Editing a minibinder against a heavy metal transport protein

The target was a heavy metal transport/detoxification protein from Actinomycetes, possibly a single domain of it.

Target sequence: MTTGYAVTGMTCGHCATSVTNELNRVPGVETVSVDVEGGTVTIGSTTALDDEAVRAAVDEAGYQLTGKI

Starting binder: GPPFEVDVFVTVLNNPELEDELDIDATPTPDPENNKVTVPVTVTYGDESVTVDITIDDGKPGKSKYLSEKVTLAGLIVVVGVKVKRPPDDNG

Structure prediction before any mutation:
Amino acid sequence: MTTGYAVTGMTCGHCATSVTNELNRVPGVETVSVDVEGGTVTIGSTTALDDEAVRAAVDEAGYQLTGKI
Amino acid sequence: GPPFEVDVFVTVLNNPELEDELDIDATPTPDPENNKVTVPVTVTYGDESVTVDITIDDGKPGKSKYLSEKVTLAGLIVVVGVKVKRPPDDNG
Repeated sequence: MTTGYAVTGMTCGHCATSVTNELNRVPGVETVSVDVEGGTVTIGSTTALDDEAVRAAVDEAGYQLTGKI
Repeated sequence: GPPFEVDVFVTVLNNPELEDELDIDATPTPDPENNKVTVPVTVTYGDESVTVDITIDDGKPGKSKYLSEKVTLAGLIVVVGVKVKRPPDDNG
């Protein structure tokens, strides 16, 4: 299943690596797609994701989750 | 359109010091009919290897896309990430 999120603060390529690593630590996450310029993250998972876990991972990477797409 | 640049990044979540021991091989394969690129990334640790097929949108001119997939290899939890950047229009 695939879930999209809007994320702000990602302005460089290293930003995408940080958020990707944090999201891959979230249970059930298998794939992470990041569009830095578009400010979106799309997550592929085998189970439903905990939105608060995703928010925490984005926060840990230094960015801000602004919505679910 | 113009050719795109592909960079591959690998992270080991449970043993970060072993990232230096991994051998990475990637062969980007464009799929312009679907505006995608497929990157088979082979990660090798000792005698063990795994190939991760990462399919990612080829991006818009001057835009970057990242896609990662988490796999296990010889007890390591490995995140294989691919960045695709499409350069702006060819102007030299």

All structures and changes in binding described here came from computation, not measurement.

Round 1 was p.Tyr66Ile, in the binder's sixth strand. Tyr66 touched target Gly13, Ala16 and Val34, hydrogen bonded to the Gly13 backbone, and paired backbone to backbone with Val34. The variant's affinity was estimated to be higher than the starting design's, and it became the parent. Ile66 gave up Gly13 but kept the rest. Elsewhere, binder Phe9 reached target Thr17, binder Thr11 hydrogen bonded to target Asn21, and binder Ser64 paired with target Val36. A compact, strand-favoring side chain probably let the surfaces settle closer.

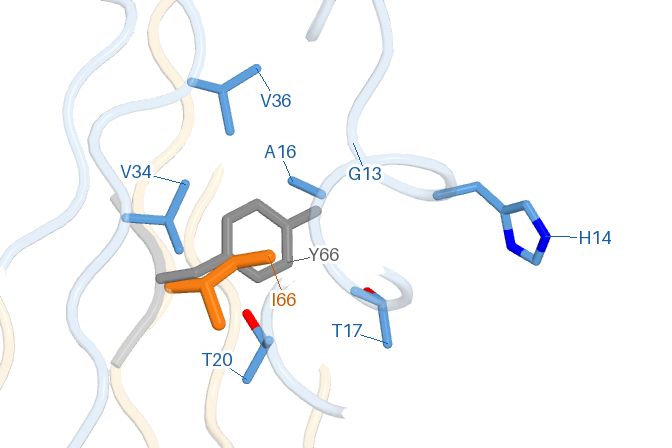
p.Tyr66Ile near target Gly13, Ala16 and Val34, with the old side chain gray, the new one orange and target residues blue. Each close-up shows one of several predicted models, with close polar atoms joined by dashes; the text goes by what most predictions agree on, which may be fewer bonds.

Round 2 tried p.Ser64Leu + p.Lys70His on the same strand. Ser64 contacted target Val36 and hydrogen bonded with Glu37, while Lys70 lay against target Asn24 and bonded to the backbones of Asn24, Val29 and Glu30. After these edits, predicted affinity was about the same, so the parent stayed. Leu64 held Val36 but lost Glu37, and His70 bonded only to Asn24. A new hydrogen bond from binder Lys83 to target Thr17 may have offset the losses.

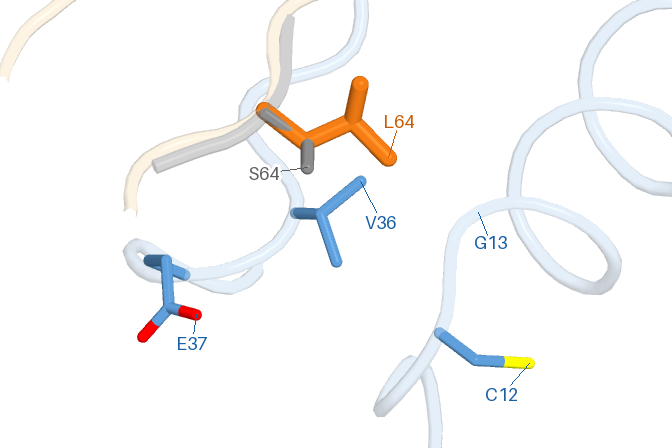
p.Ser64Leu beside target Val36 and Glu37.

Round 3 combined p.Gly62Thr + p.Val79Glu. Gly62 only grazed target Glu37, and Val79, in the seventh strand, rested against target Asn24. The predicted verdict was a large loss. No reliable bound arrangement emerged, so there were no new contacts to read. Burying a charge at 79 or restricting the flexible glycine backbone could each have been responsible.

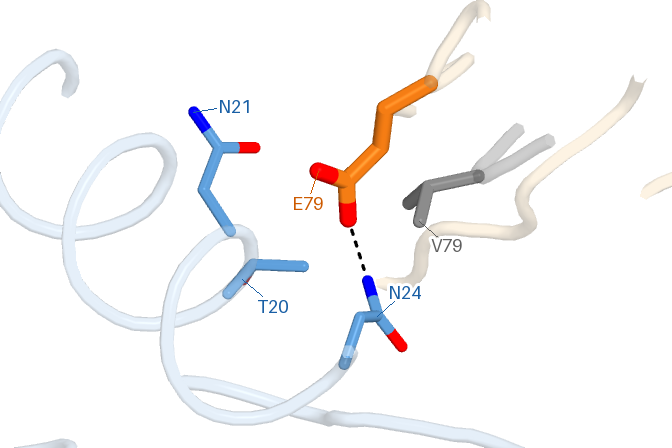
p.Val79Glu near target Thr20, Asn21 and Asn24.

Round 4 made p.Glu69Leu, replacing a sixth-strand residue that touched target Thr31. This variant's affinity was estimated to be close to the parent's, and it was not kept. Leu69 merely brushed target Asn24, Glu30 and Thr31, suggesting that the glutamate's contact had been worth little.

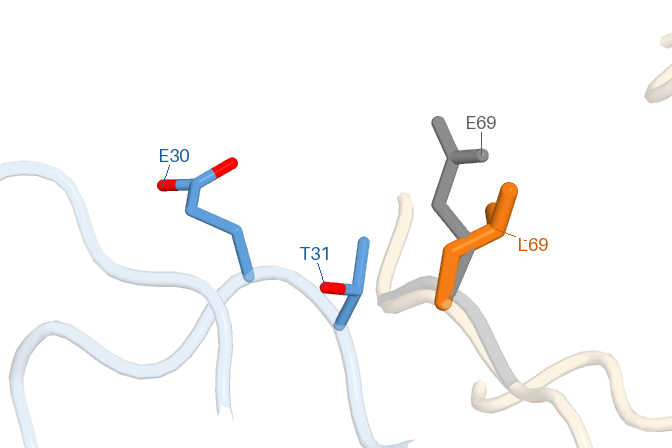
p.Glu69Leu beside target Glu30 and Thr31.

Round 5 was p.Ser68Trp. Ser68, also in the sixth strand, hydrogen bonded to target Asn24 and paired with the backbone of target Val32. After the edit, predicted affinity was far lower. The complex could not be modelled with confidence. Serine sat where the target's helix meets its strand, and an indole ring probably could not fit without prying the paired backbones apart.

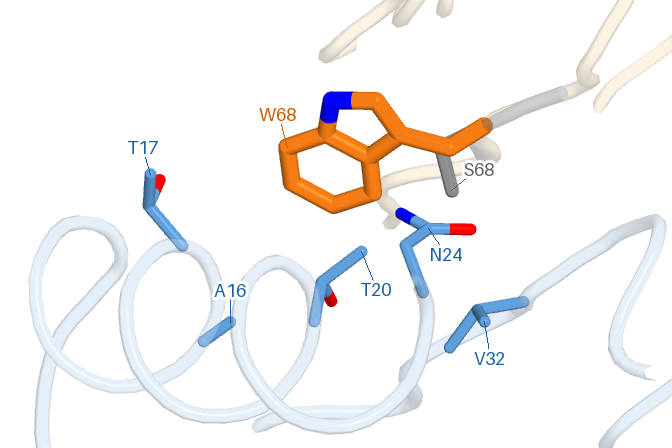
p.Ser68Trp among target Thr20, Asn24 and Val32.

Round 6 reversed a charge with p.Glu69Lys, again at the residue touching target Thr31. The computed verdict was neutral, leaving the parent in place. Lys69 made the same contact. With acidic, basic and hydrophobic residues faring alike, this position looked permissive.

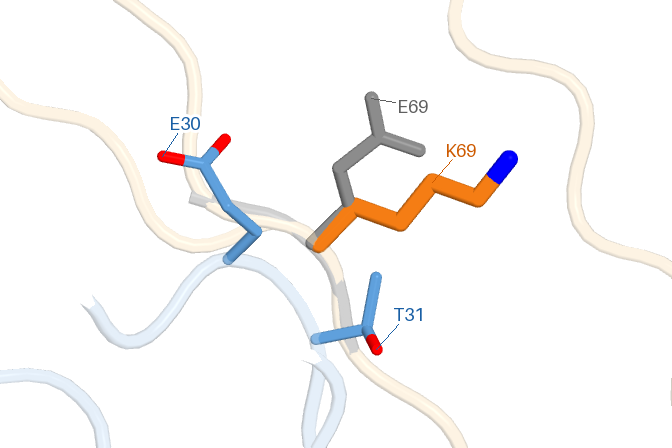
p.Glu69Lys next to target Glu30 and Thr31.

Round 7 paired p.Ser64Thr + p.Lys83Arg. Ser64 engaged target Val36 and Glu37, and Lys83, in the seventh strand, touched only target Gly13. Affinity was estimated to be higher than the parent's, and both edits were carried forward. Thr64 preserved the serine's contacts, while Arg83 also lay against target His14 and hydrogen bonded to His14 and Thr17. Arginine's broad guanidinium group plausibly suited this polar end of the helix, though threonine's preference for strands could also have helped. Neither edit was tested alone.

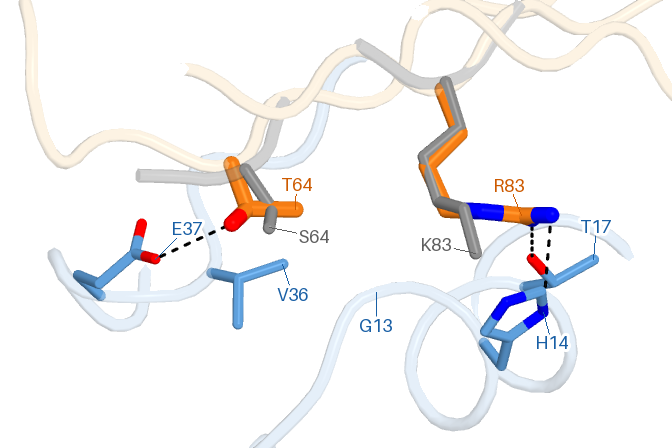
p.Ser64Thr + p.Lys83Arg with target Gly13, His14, Thr17, Val36 and Glu37.

Round 8 tested p.Lys70His by itself. Lys70 bonded to the backbones of target Asn24, Val29 and Glu30. After the edit, modelled affinity was essentially unchanged, and the parent remained. His70 traded those bonds for hydrogen bonding to Asn24, and binder Leu13 lost its backbone bond to target Arg25. Either polar side chain seemed adequate at this end of the strand.

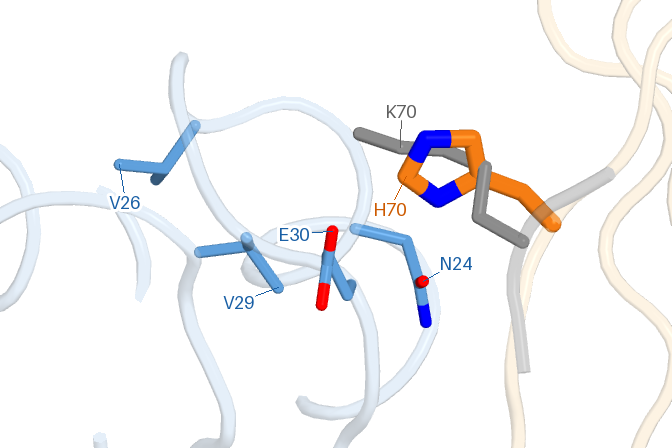
p.Lys70His near target Asn24, Val29 and Glu30.

Round 9 brought p.Phe9Thr + p.Glu69Phe + p.Val79Leu. Phe9, in the first strand, covered target Thr17 and Thr20, Glu69 touched target Thr31, and Val79 touched target Asn24. The prediction came back as a loss. Thr9 had no lasting contact, Phe69 only skimmed target Glu30 and Thr31, and Leu79 reached both target Asn21 and Asn24. Binder Thr11 let go of Asn21, and binder Leu13 of Asn24. Removing the aromatic cover from the helix was a likely cause, but the larger leucine may also have displaced its neighbors.

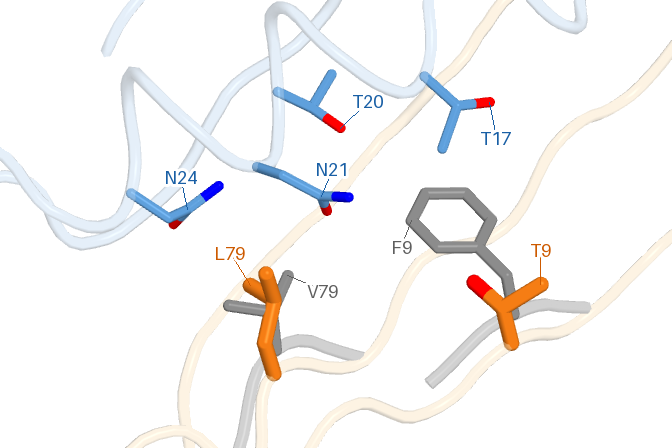
p.Val79Leu + p.Phe9Thr facing target Thr17, Thr20, Asn21 and Asn24.

Round 10 was p.Phe9Pro + p.Leu13Phe. Phe9 lay over target Thr17 and Thr20, while Leu13, in a loop, touched target Asn24 and Arg25 and bonded to Arg25 through its backbone. The variant's affinity was estimated to be far below the parent's. Pro9 made no stable contact, and Phe13 added target Asn21 but lost the backbone bond. Farther off, the salt bridge from binder Lys63 to target Asp35 disappeared. Proline lacks both an aromatic ring and a backbone NH, so it may have disturbed the strand as well as uncovering the helix.

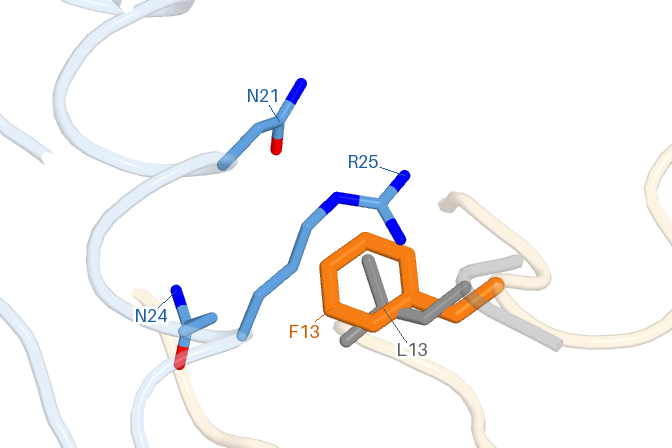
p.Leu13Phe against target Asn21, Asn24 and Arg25.

Round 11 made the single edit p.Leu13Glu, at the loop residue contacting target Asn24 and Arg25. Afterward, predicted affinity was much lower. Glu13 hardly reached either residue and formed no salt bridge with the arginine. Binder Thr11 also lost target Asn21, and binder Lys63 lost its bridge to target Asp35. Leucine had probably been leaning on the nonpolar parts of the target's side chains, which a well-solvated carboxylate would do poorly.

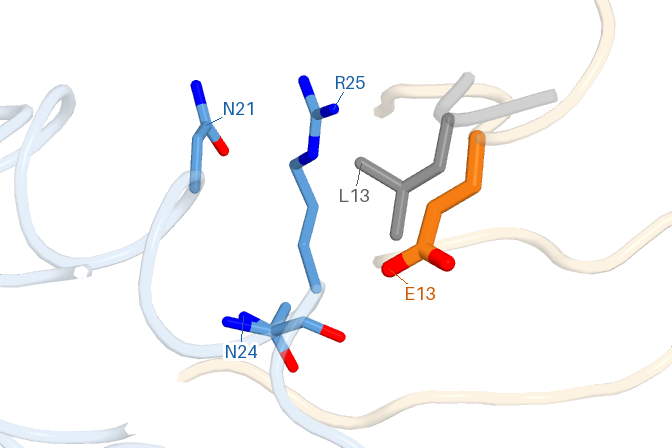
p.Leu13Glu near target Asn21, Asn24 and Arg25.

Round 12 tried p.Leu13Ser + p.Arg83Leu. Leu13 met target Asn24 and Arg25, and Arg83 spanned target Gly13, His14 and Thr17. The computed verdict was a loss. Ser13 retained only faint contact with Arg25, and Leu83 touched just Gly13. The binder's hold had apparently loosened at both ends of the helix, and small contact gains by binder Ile66 and Lys70 did not compensate.

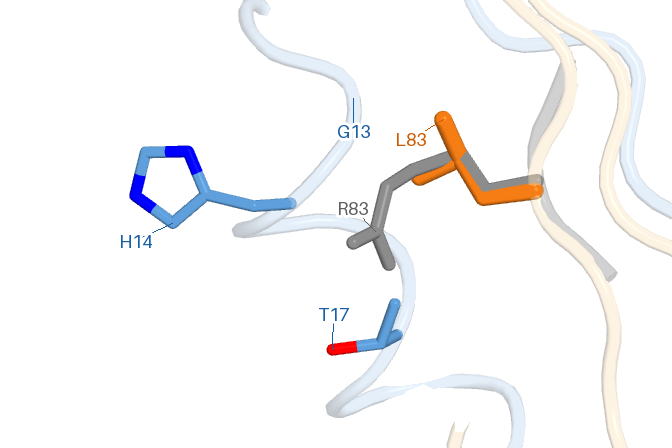
p.Arg83Leu near target Gly13, His14 and Thr17.

Round 13 combined p.Phe9Trp + p.Thr11Ile + p.Lys70His. Phe9 covered target Thr17 and Thr20, Thr11 touched and hydrogen bonded to target Asn21, and Lys70 bonded to the target backbone at Asn24, Val29 and Glu30. Affinity was estimated to exceed the parent's, so this variant took its place. Trp9 kept both threonine contacts and hydrogen bonded to Asn21, while Ile11 rested against Asn21. His70 bonded to Asn24 and touched Glu30, and binder Leu13 largely withdrew from the target. Since His70 alone had been neutral, the first-strand edits were the likelier source of the gain. Tryptophan offers a wide ring plus an NH donor, and it may have taken over the threonine's polar role.

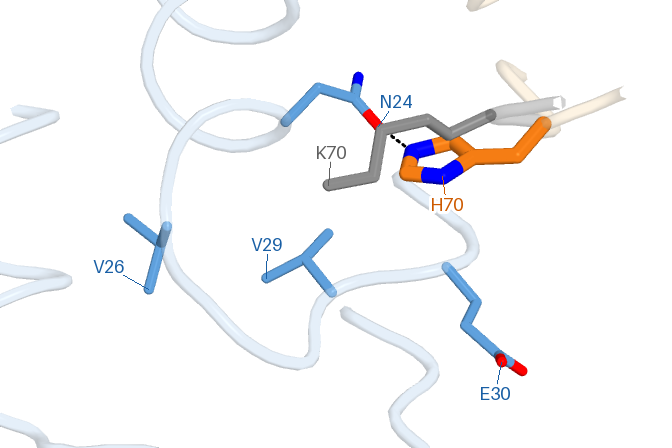
p.Lys70His with target Asn24, Val29 and Glu30.

Round 14 was p.Asp7Glu + p.Leu13Pro + p.Ser68Glu. Asp7, in the first strand, scarcely touched target His14, and Leu13 now only grazed target Asn24 and Arg25. Ser68 still bonded to target Asn24 and Val32. After these edits, predicted affinity fell steeply. No trustworthy complex was obtained. A long, charged residue in the apparently tight space at 68 was a reasonable suspect, though proline could also have distorted the loop.

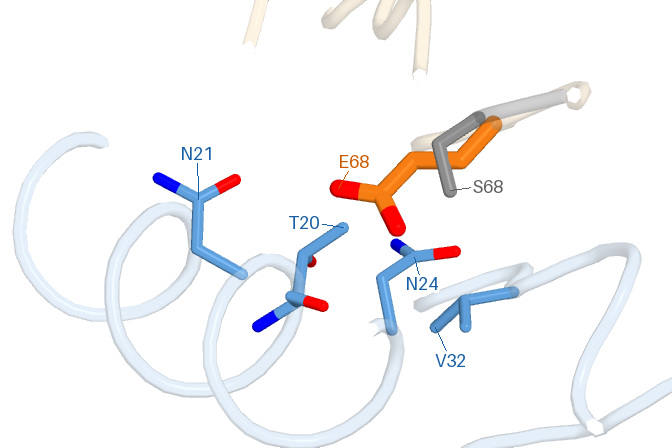
p.Ser68Glu near target Thr20, Asn24 and Val32, with the variant overlaid on the parent's pose.

Round 15 applied p.Ile66Tyr + p.His70Lys + p.Arg83Leu. Ile66 sat against target Ala16, Thr20 and Val34, His70 contacted target Asn24 and Glu30, and Arg83 engaged target Gly13, His14 and Thr17. The modelled verdict was a large loss. Tyr66 touched the same residues as isoleucine, and Lys70 touched Asn24 and bonded to the target Val29 backbone. Leu83 kept only Gly13, while binder Trp9 lost target Thr20 and its bond to Asn21. The bulkier tyrosine may have held the helix away, compounding the loss of arginine's hydrogen bonds.

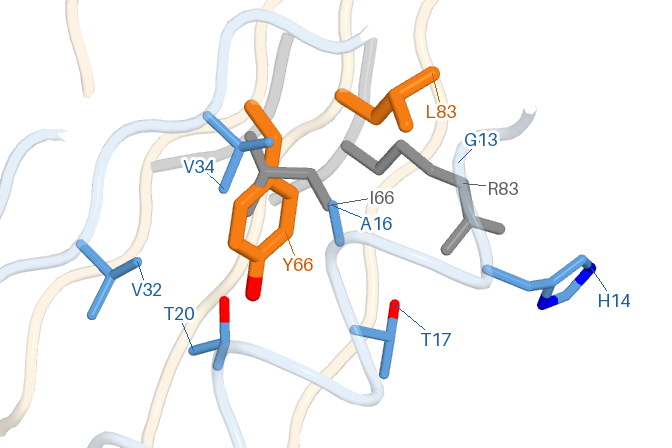
p.Ile66Tyr + p.Arg83Leu with target Gly13, His14, Ala16, Thr17, Thr20 and Val34.

Round 16 made p.Ser68Asn, at the serine bonded to target Asn24 and the Val32 backbone. This variant's affinity was estimated to be much lower than the parent's. Asn68 kept those bonds, added one to target Thr20 and pressed against Val32, although binder Trp9 lost Thr20. The contacts alone did not explain the drop. Together with the tryptophan and glutamate variants, it suggested that even modest extra bulk crowded this site.

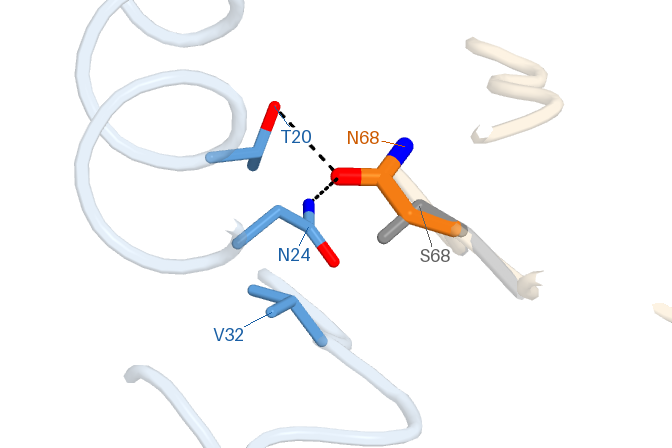
p.Ser68Asn among target Thr20, Asn24 and Val32.

Round 17 tried p.Lys63Gln + p.Leu67Phe + p.Arg83Ile. In the sixth strand, Lys63 formed a salt bridge with target Asp35 and Leu67 touched target Ser33, while Arg83 hydrogen bonded to target His14 and Thr17. After the edits, computed affinity was lower. Gln63 lost the bridge, Phe67 extended to target Thr31, and Ile83 touched target Gly13 and His14 without hydrogen bonding. Binder Asp7 picked up a bond to His14, but the gains apparently could not replace what the two basic residues had supplied.

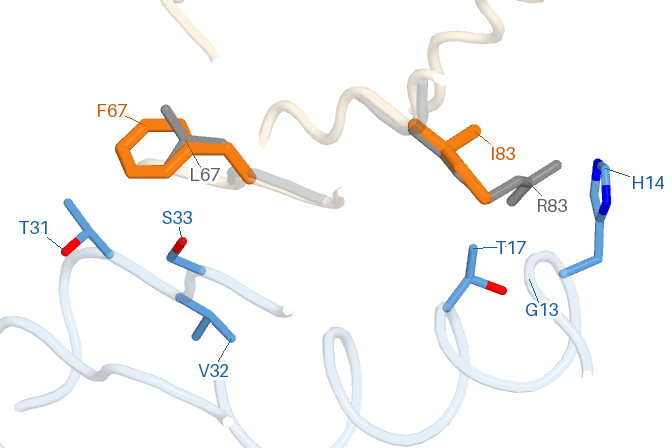
p.Arg83Ile + p.Leu67Phe near target Gly13, His14, Thr17, Thr31 and Ser33.

Round 18 changed the same positions with p.Lys63Val + p.Leu67Met + p.Arg83Ser, replacing the partners of target Asp35, of Ser33, and of Gly13, His14 and Thr17, respectively. The predicted verdict was a heavy loss. Val63 only brushed target Asp35 and Glu37, Met67 kept Ser33, and Ser83 had no persistent contact. Serine was presumably too short to reach the helix, which might explain a steeper fall than in the previous round, though the other edits differed too.

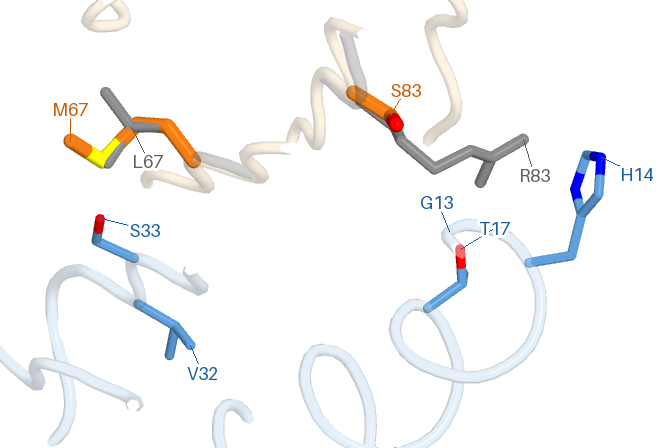
p.Arg83Ser + p.Leu67Met near target Gly13, His14, Thr17 and Ser33.

Round 19 was p.Leu67Ile + p.Val79His. Leu67 touched target Ser33, and Val79 touched target Asn24. Affinity was estimated to be far lower than the parent's. Ile67 kept its contact, and His79 hydrogen bonded to Asn24, but binder His70 lost its own bond there and binder Trp9 lost target Thr20. The larger ring at 79 may have crowded its neighbors. That would fit the glutamate and leucine variants at this position, although none of these edits was made alone.

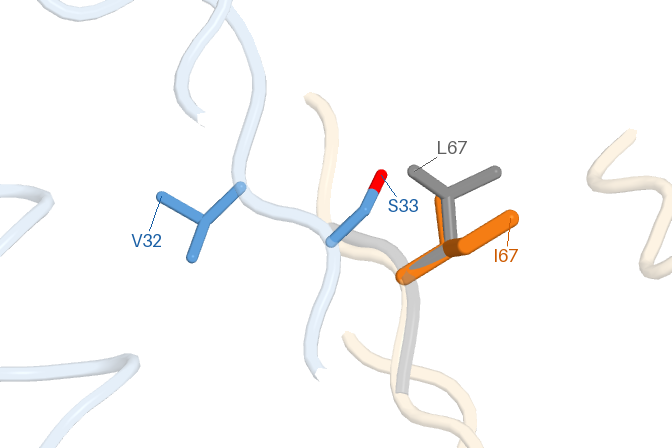
p.Leu67Ile beside target Val32 and Ser33.

The best design was the one from round 13, carrying p.Phe9Trp + p.Thr11Ile + p.Ser64Thr + p.Tyr66Ile + p.Lys70His + p.Lys83Arg. It was predicted to bind far better than the starting design, with a confidently modelled interface.

Final binder: GPPFEVDVWVIVLNNPELEDELDIDATPTPDPENNKVTVPVTVTYGDESVTVDITIDDGKPGKTKILSEHVTLAGLIVVVGVRVKRPPDDNG

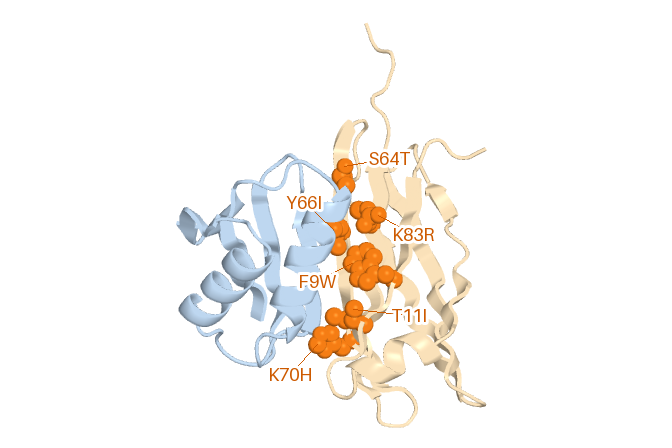
The final complex, with the target pale blue, the binder pale orange and side chains that differ from the start as orange spheres.

Overall, the predictions favored a binder that paired its sixth strand with the target backbone at Val32, Val34 and Val36 while covering the adjacent helix. Along that binder strand, they favored compact, hydrophobic isoleucine at 66, against target Ala16, Thr20 and Val34, and a small serine at 68, bonded to target Asn24. The best design also had threonine at 64 for target Val36 and Glu37, and lysine at 63 for target Asp35, though support for these came only from combined edits. Binder position 69 tolerated varied chemistry, and 70 accepted lysine or histidine.

Over the helix, the predictions favored a large aromatic at binder position 9, with Trp9 and Ile11 together covering target Thr17, Thr20 and Asn21. They also favored arginine at 83, reaching target His14 and Thr17, a small valine at 79 beside target Asn24, and leucine at 13. They argued against anything larger than serine at 68, tyrosine at 66 and glutamate at 13, and, less directly, against removing the ring at 9, enlarging 79 or losing the basic residues at 63 and 83. An extra hydrogen bond was no guarantee of better predicted binding when the side chain supplying it took up more room.